# Mutating an antibody Fv against holo-ACP synthase

The target is holo-ACP synthase from *Faecalibaculum rodentium*: MIEGTGCDLVRISRIDRYLDQLETRILSQADRRLAAGFSRKRRLEFAAGRFALKESLVKAFHGTRTAGSFLIETGESGQPVVVGERLRISCSVSHDGEYAMAWVVVES

The starting Fv, with its heavy (HC) and light (LC) chains each numbered sequentially: VH: EVQLVESGGGLVQPGGSLRLSCAASGFNVRDYEMHWVRQAPGKGLEWVASIYVELGMPYYADSVKGRFTISADTSKNTAYLQMNSLRAEDTAVYYCARSLSDNDDSLAYWGQGTLVTVSS VL: DIQMTQSPSSLSASVGDRVTITCRASQSIGNNLAWYQQKPGKAPKLLIYSASSLQSGVPSRFSGSRSGTDFTLTISSLQPEDFATYYCQQGFSYPLTFGQGTKVEIK

Predicted structure:
């Protein structure tokens, strides 16, 4: 049974001047180390995707969960993985130069 | 340096209203969750309200739903708590707090508190 | 709603003692647990976040640990400035909830 869904669209240019602060705010330590090796364009896309994913998760749980309660890791293929949840969470992030988007499906 | 300064507390009659302000410096309120926590005289801490400012999503304790409104004005870098239909049990010191980060909702920074007294 | 059951409600101790305060969550909260210190007339101060991470500026005699839904704050050697009230708080879900507090007093 689907318990919730969420999606979010982030204009990447919106975060450009705030990239360092956003990375500190939303990325795990491991993901910040990963992003440190990226070009600035790749950093922007990565951070915007994680921001969109956090916002999508908050929406998918109907505002009952804090944003900080979600643990997001980077999988072996570079995909985002939400870990430590008793419900099944499927998510995806995509970007196209100007926007990043994320969506989430939460299932019981 | 992160600082939070509450204001707007005072003495008010039951049924009255007050608006508390939390002026923030050293960070942008847009980037964090902002919180109000209260403490009645001689009692423990009670969470009152939170706002996830970027999404504009407020959250309230059941004891204040429908009476209190949390908000933020990013242009003034200030969070607010509008308190309506005040009751004697709302008497407390009200603290403003900021979360540590999006990765941790611990209340890392606190203001000094502002006293609200609801009495006839 | 997630209940945070804190114990003991008060304790008396001497300078140099090892002090342990516990907090139990009514359901799983992962590591979303914070510990605060509050002195009379002052705002609470964050000591521990993420169950076991020490906040900047907090002395290393403070530590936190987790076993399932049981959380522990430990002061390895109590100092005169540590006489205060301590609170745990879960940050997993709304409503955010605090334990009822533990007052640490001088013996």
């Amino acid at each position: 049974m689907i318990e919730g869904t969420g999606c979010d669209l982030v204009r990447i240019s919106r975060i450009d001047r705030y990239l360092d602060q956003l990375e500190t705010r939303i990325l795990s330590q491991a993901d910040r180390r990963l992003a440190a090796g990226f070009s600035r364009k790749r950093r922007l896309e990565f951070a915007a995707g994680r921001f969109a994913l956090k916002e999508s998760l908050v929406k998918a749980f109907h505002g009952t969960r804090t944003a900080g309660s979600f643990l997001i890791e980077t999988g072996e293929s570079g995909q985002p993985v939400v870990v430590g949840e008793r419900l099944r969470i499927s998510c995806s992030v995509s970007h196209d130069g100007e926007y990043a988007m994320a969506w989430v499906v939460v299932e019981s | 340096e992160v600082q939070l300064v509450e204001s707007g507390g005072g003495l008010v009659q039951p049924g009255g209203s007050l608006r508390l302000s939390c002026a923030a410096s050293g960070f942008n309120v847009r980037d964090y969750e902002m919180h109000w926590v209260r403490q009645a005289p001689g009692k423990g801490l009670e969470w009152v309200a939170s706002i996830y400012v970027e999404l504009g999503m407020p959250y309230y304790a059941d004891s204040v739903k429908g009476r209190f409104t949390i908000s933020a004005d990013t242009s003034k870098n200030t969070a607010y708590l509008q308190m309506n239909s005040l009751r004697a049990e709302d008497t407390a010191v009200y603290y403003c707090a900021r979360s540590l980060s999006d990765n941790d909702d611990s209340l890392a920074y606190w203001g000094q508190g502002t006293l609200v007294t609801v009495s006839s | 709603d997630i209940q945070m059951t804190q114990s003991p409600s008060s304790l008396s101790a001497s300078v140099g003692d090892r002090v342990t305060i516990t907090c139990r969550a009514s359901q799983s909260i992962g590591n979303n647990l914070a510990w605060y210190q509050q002195k009379p007339g002052k705002a609470p101060k964050l000591l521990i976040y993420s169950a076991s991470s020490l906040q900047s500026g907090v002395p290393s005699r403070f530590s936190g640990s987790r076993s399932g839904t049981d959380f522990t704050l430990t002061i390895s050697s109590l100092q005169p400035e540590d006489f205060a009230t301590y609170y745990c708080q879960q940050g997993f879900s709304y409503p955010l909830t605090f334990g009822q507090g533990t007052k640490v007093e001088i013996k």

All structures and binding outcomes here are computed predictions, not assay measurements.

## HC CDR1 and CDR2

Step 1 pairs HC R30K with HC E54Y. Affinity is expected to stay about the same, so the starting design remains the parent sequence. Neither residue at HC 30 makes steady contact with the target. HC E54 forms a salt bridge with target R14 and lies against F51, but also sits near the like-charged target E55. Tyrosine hydrogen-bonds to R14 and rests against all of these residues, so relief from repulsion may roughly offset the lost salt bridge.

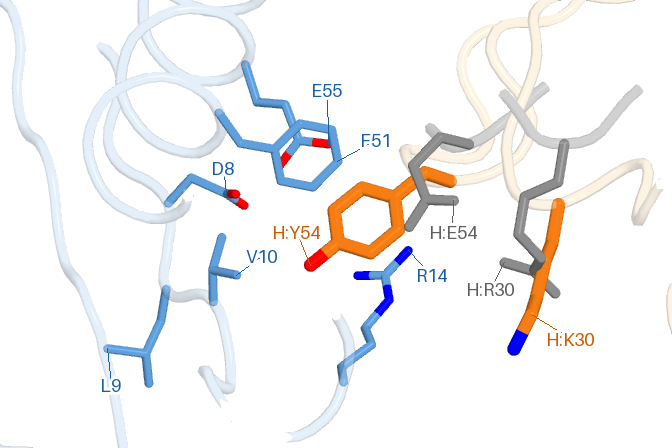
HC R30K and E54Y with target R14, F51 and E55, showing old side chains in gray, new ones in orange and target residues in blue. Dashes in these pictures mark polar contacts in a single prediction; only those that persist from model to model count as bonds in the text.

## LC CDR3 and the target's G63–S69 stretch

Step 2 makes LC F92L and LC Y94L, which together are expected to reduce affinity sharply. In the parent sequence, LC F92 lies against target R65 and S69 while its backbone hydrogen-bonds to T66. LC Y94 covers target R65 and T66 and bonds backbone to backbone with T64. The variant cannot be placed reliably, so its contacts are unknown. Leucine is still hydrophobic, which suggests that the breadth of one or both rings matters.

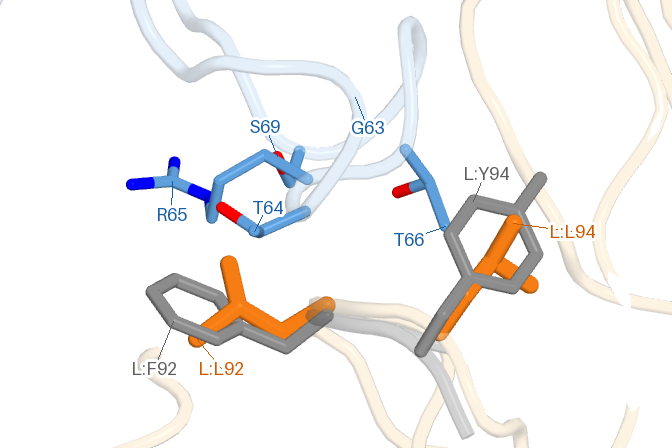
LC F92L and Y94L overlaid on the parent pose, beside target T64, R65, T66 and S69.

Step 3 combines HC M57I with LC F92I, and the expected result is reduced affinity. HC M57 rests on target V58, which isoleucine only grazes. LC I92 retains the contacts with target R65 and S69 and the backbone pairing with T66, while its backbone also bonds to R65. Poorer reach at HC 57 or the missing ring at LC 92 could account for the loss.

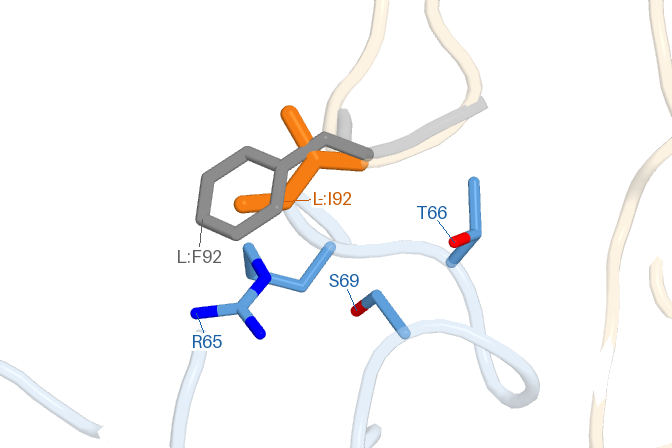
LC F92I with target R65, T66 and S69.

In step 4, HC Y32R accompanies LC F92L. This pair is expected to reduce affinity greatly. HC Y32 only brushes target R25, and an arginine there could bring like charges together. Meanwhile, leucine removes the ring lying against target R65 and S69. With no trustworthy pose for the variant, neither mutation can be singled out.

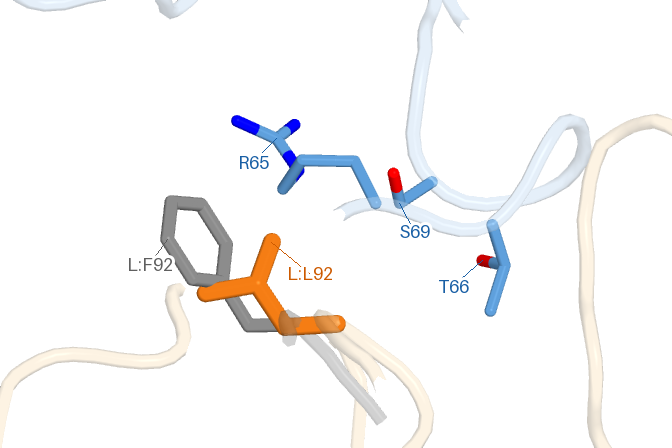
LC F92L next to target R65, T66 and S69.

Step 5 introduces HC Y59D and LC Y94S, with a steep reduction in expected affinity. The original tyrosines meet the same target loop, HC Y59 at G63 and LC Y94 at T64 through T66. The new contacts cannot be modelled with confidence, but short polar side chains would plausibly leave much of that loop uncovered.

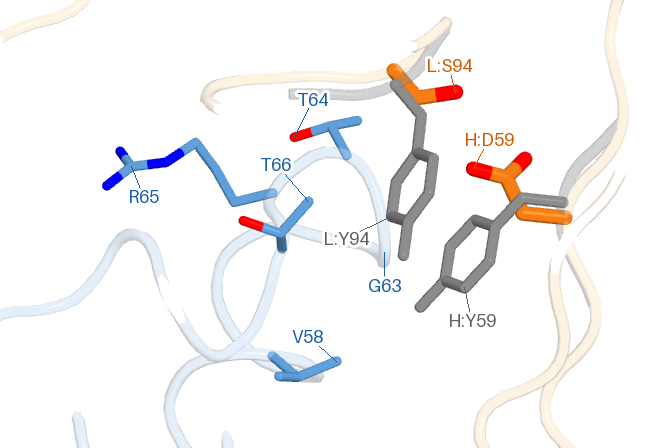
HC Y59D and LC Y94S laid onto the parent pose, with target V58 and G63 through T66.

Step 6 tries LC F92L with LC Y94D and is also expected to reduce affinity by a wide margin. The rings around target R65 are gone, and no dependable binding mode emerges. Aspartate might look like a natural partner for that arginine, but any attraction appears insufficient to replace the aromatic contacts.

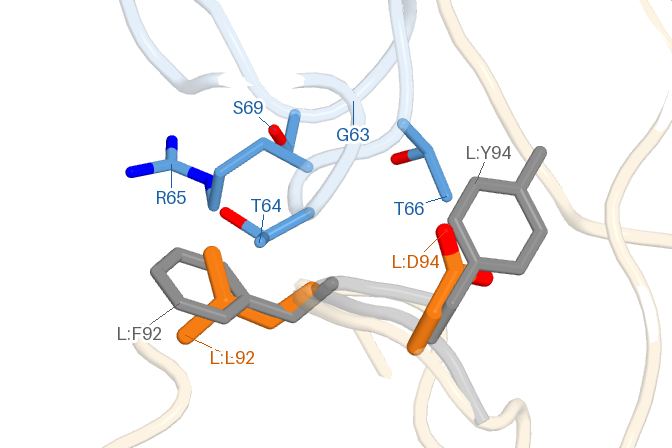
LC F92L and Y94D superimposed on the parent pose, near target T64, R65, T66 and S69.

The mutations in step 7 are LC G91D and LC F92V. A large reduction in affinity is expected. Both original residues hydrogen-bond to target T66 through their backbones, and the variant's placement is uncertain. Backbone bonds can still depend on side chains: replacing glycine may crowd or reshape the loop, while valine offers target R65 and S69 much less surface than phenylalanine.

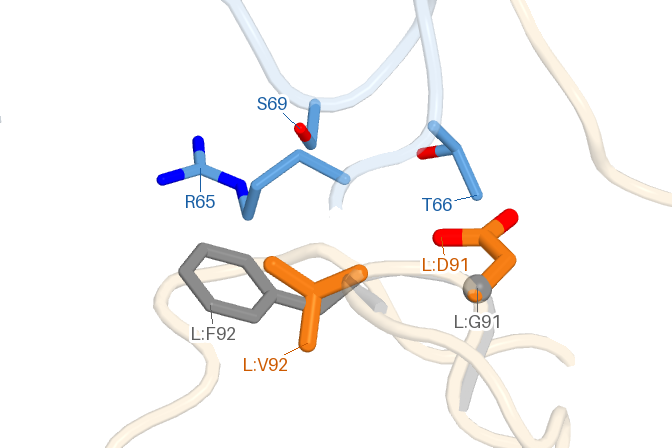
LC G91D and F92V mapped onto the parent pose, with target R65, T66 and S69.

## The HC loops alongside LC CDR3

Step 8 brings in HC S101Y and LC S93N, a combination expected to reduce affinity. HC S101 hardly reaches target R25, whereas tyrosine lies against T24 and R25. LC 93 skims target T64 through T66 with either residue. Elsewhere, HC D31 loses its salt bridge to target R25, and HC D102 loses its contact with target I26 and its backbone bond to K54. The added bulk may cost its neighbors more than it contributes.

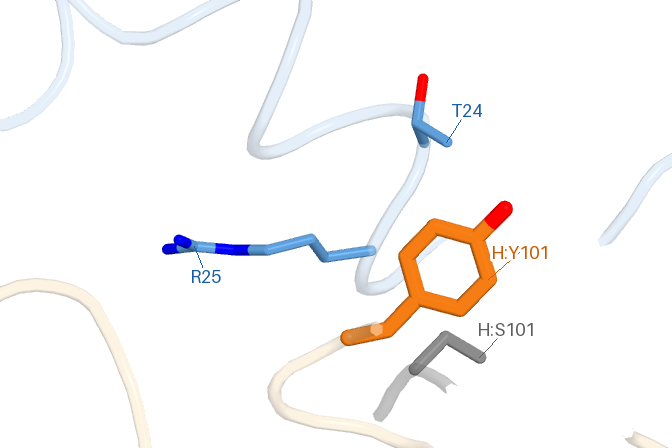
HC S101Y beside target T24 and R25.

Step 9, still built on the starting design, makes HC M57R and LC Y94W. It is expected to enhance affinity, and both mutations enter the parent sequence. HC 57 trades its contact with target V58 for a salt bridge to E55. LC W94 keeps the backbone bond to target T64 and the contact with T66, though it no longer leans on R65.

Nearby, HC Y52 shifts from target V58 to R25, and HC E54 is no longer close to target E55. Less favorably, HC D31 loses its salt bridge to target R25, and HC R30 approaches the like-charged target R17. Complementing E55 while keeping a ring at LC 94 is a plausible reason for the gain, but the contributions cannot be separated.

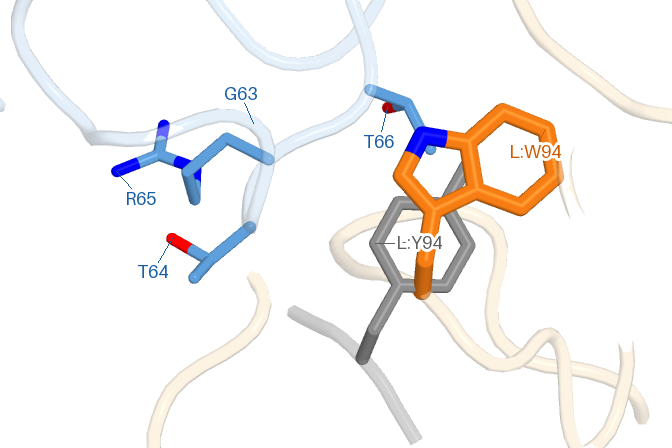
LC Y94W with target G63, T64, R65 and T66.

Step 10 applies HC R30Y and LC W94L to the new parent sequence and is expected to reduce affinity severely. It removes the positive charge near target R17, but also the ring against target T66. The resulting complex is too uncertain to read. Suspicion falls on LC 94, since every variant without a ring there fares badly, although each carries another mutation too.

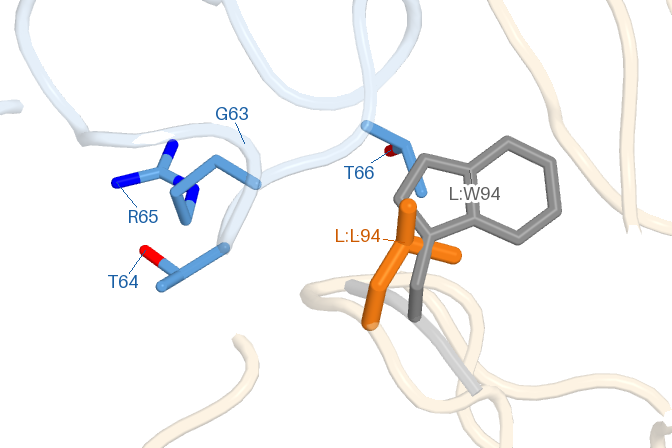
LC W94L beside the target loop from G63 to T66.

## The HC loops and the helices around target R25 and F51

Step 11 consists of HC D31L and HC E54L. Enhanced affinity is expected, so both join the parent sequence. HC L31 preserves the aspartate's contacts with target Y18 and Q21 and its backbone bond to R25, and additionally reaches L22. HC L54 gives up the salt bridge to target R14 and instead rests against R14 and F51. A backbone pairing between HC N103 and target R25 disappears.

Target Y18, L22 and F51 offer nonpolar surface, as does the stem of R14, and this probably suits leucine better than a carboxylate. Tyrosine at HC 54 also reaches R14 and F51 in step 1 without a net gain, so those contacts alone may not be the explanation.

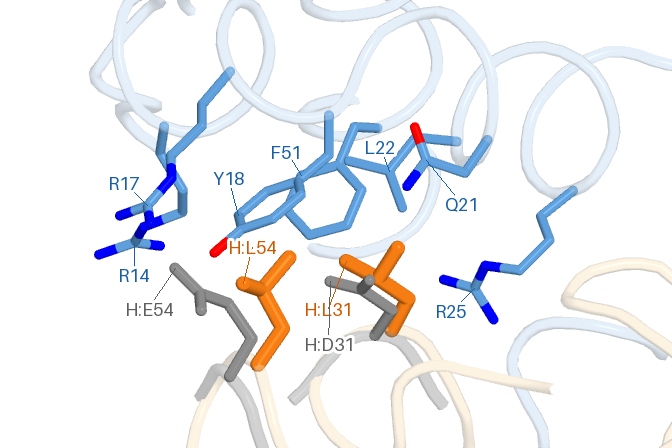
HC D31L and E54L among target R14, Y18, Q21, L22, R25 and F51.

With HC Y32F and HC E33D, step 12 is expected to leave affinity essentially unchanged, and neither is kept. HC Y32 now rests against target R25, a contact that phenylalanine does not hold here. HC D33 forms a salt bridge with R25, which the glutamate scarcely reaches, while HC N103 loses its hydrogen bond to that residue's backbone. The gains and losses may simply cancel.

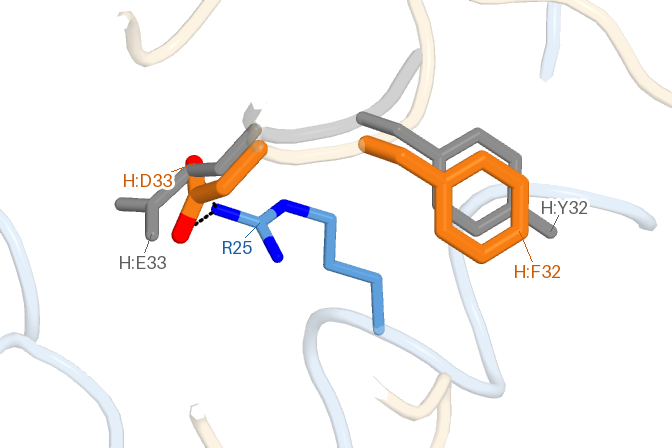
HC Y32F and E33D around target R25.

Step 13 couples HC Y32F with HC S99N. No real change in affinity is expected, and the parent sequence stands. This time phenylalanine does stay against target R25, suggesting that the tyrosine hydroxyl is dispensable. Neither residue at HC 99 engages the target consistently, and a regained contact between HC D102 and target I26 brings no evident benefit.

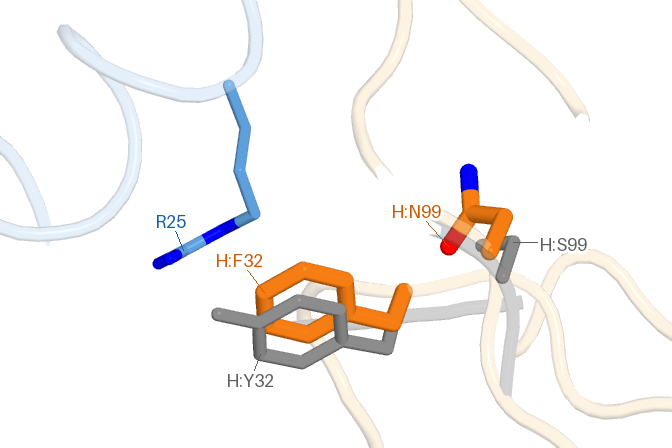
HC Y32F and S99N with target R25.

In step 14, HC E33D and HC S101P are expected to give about the same affinity as the parent sequence and are not carried forward. HC D33 again bridges to target R25, while proline, like serine, makes only glancing contact. HC N103 loses its bond to the target R25 backbone, and HC D105 its bond to target T66, possibly offsetting the new salt bridge.

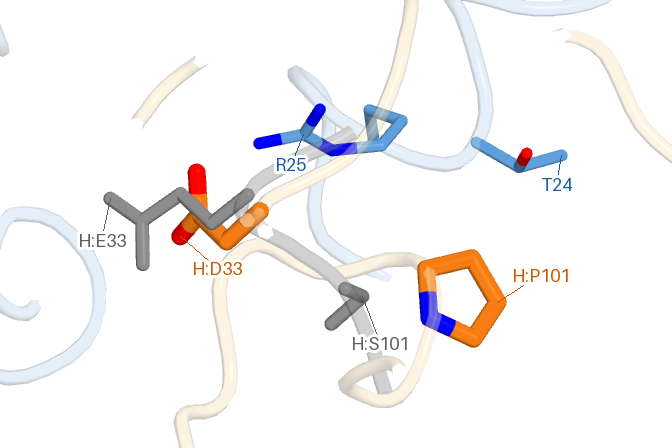
HC E33D and S101P near target T24 and R25.

Step 15 makes HC L55F and LC Q55A. Expected affinity holds level, so the parent sequence is retained. HC L55 lies against target F51 and E55, whereas phenylalanine meets F51 and R14, apparently an even trade. HC N103 again loses its bond to the target R25 backbone. LC 55 has no lasting contact with the target before or after.

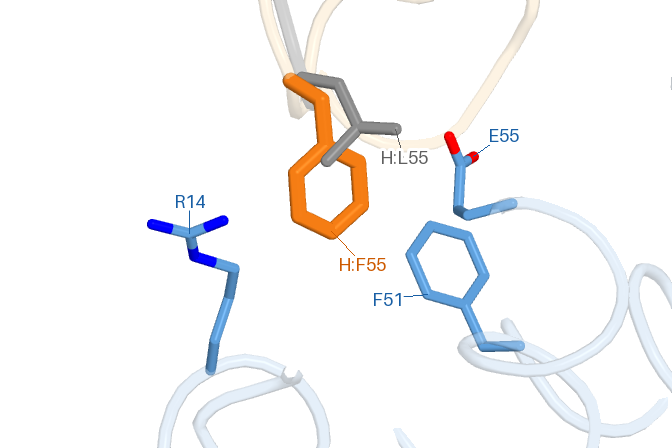
HC L55F with target R14, F51 and E55.

## The whole interface

The best design comes from step 11 and carries HC D31L, HC E54L, HC M57R and LC Y94W. Together, these mutations are expected to enhance affinity greatly over the start.

Its sequence is: VH: EVQLVESGGGLVQPGGSLRLSCAASGFNVRLYEMHWVRQAPGKGLEWVASIYVLLGRPYYADSVKGRFTISADTSKNTAYLQMNSLRAEDTAVYYCARSLSDNDDSLAYWGQGTLVTVSS VL: DIQMTQSPSSLSASVGDRVTITCRASQSIGNNLAWYQQKPGKAPKLLIYSASSLQSGVPSRFSGSRSGTDFTLTISSLQPEDFATYYCQQGFSWPLTFGQGTKVEIK

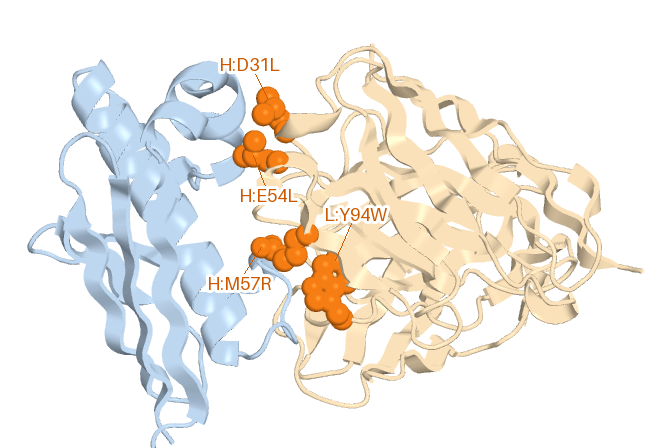
The final complex, with the target in pale blue, the binder in pale orange and the mutated side chains as orange spheres.

Along target T64 to S69, the predictions favor aromatic residues in LC CDR3: phenylalanine at LC 92 and tryptophan or tyrosine at LC 94. With LC G91, these positions supply backbone hydrogen bonds to the target loop. On the target helices, they favor leucines at HC 31 and HC 54, facing Y18, L22, R14 and F51, and an arginine at HC 57 opposite target E55. Because the mutations come in pairs, these preferences are best read as combinations.

The modelled interface also keeps a polar center, never mutated here: HC D102 bridges to target R25, HC N103 bonds to target R25 and K54, and HC D105 bonds to target T66.

The predictions argue most strongly against nonaromatic residues at LC 92 or 94, and more tentatively against a bulky ring at HC 101. Extra contacts with target R25 are not enough by themselves, and tend to bring no predicted benefit when neighboring hydrogen bonds are lost.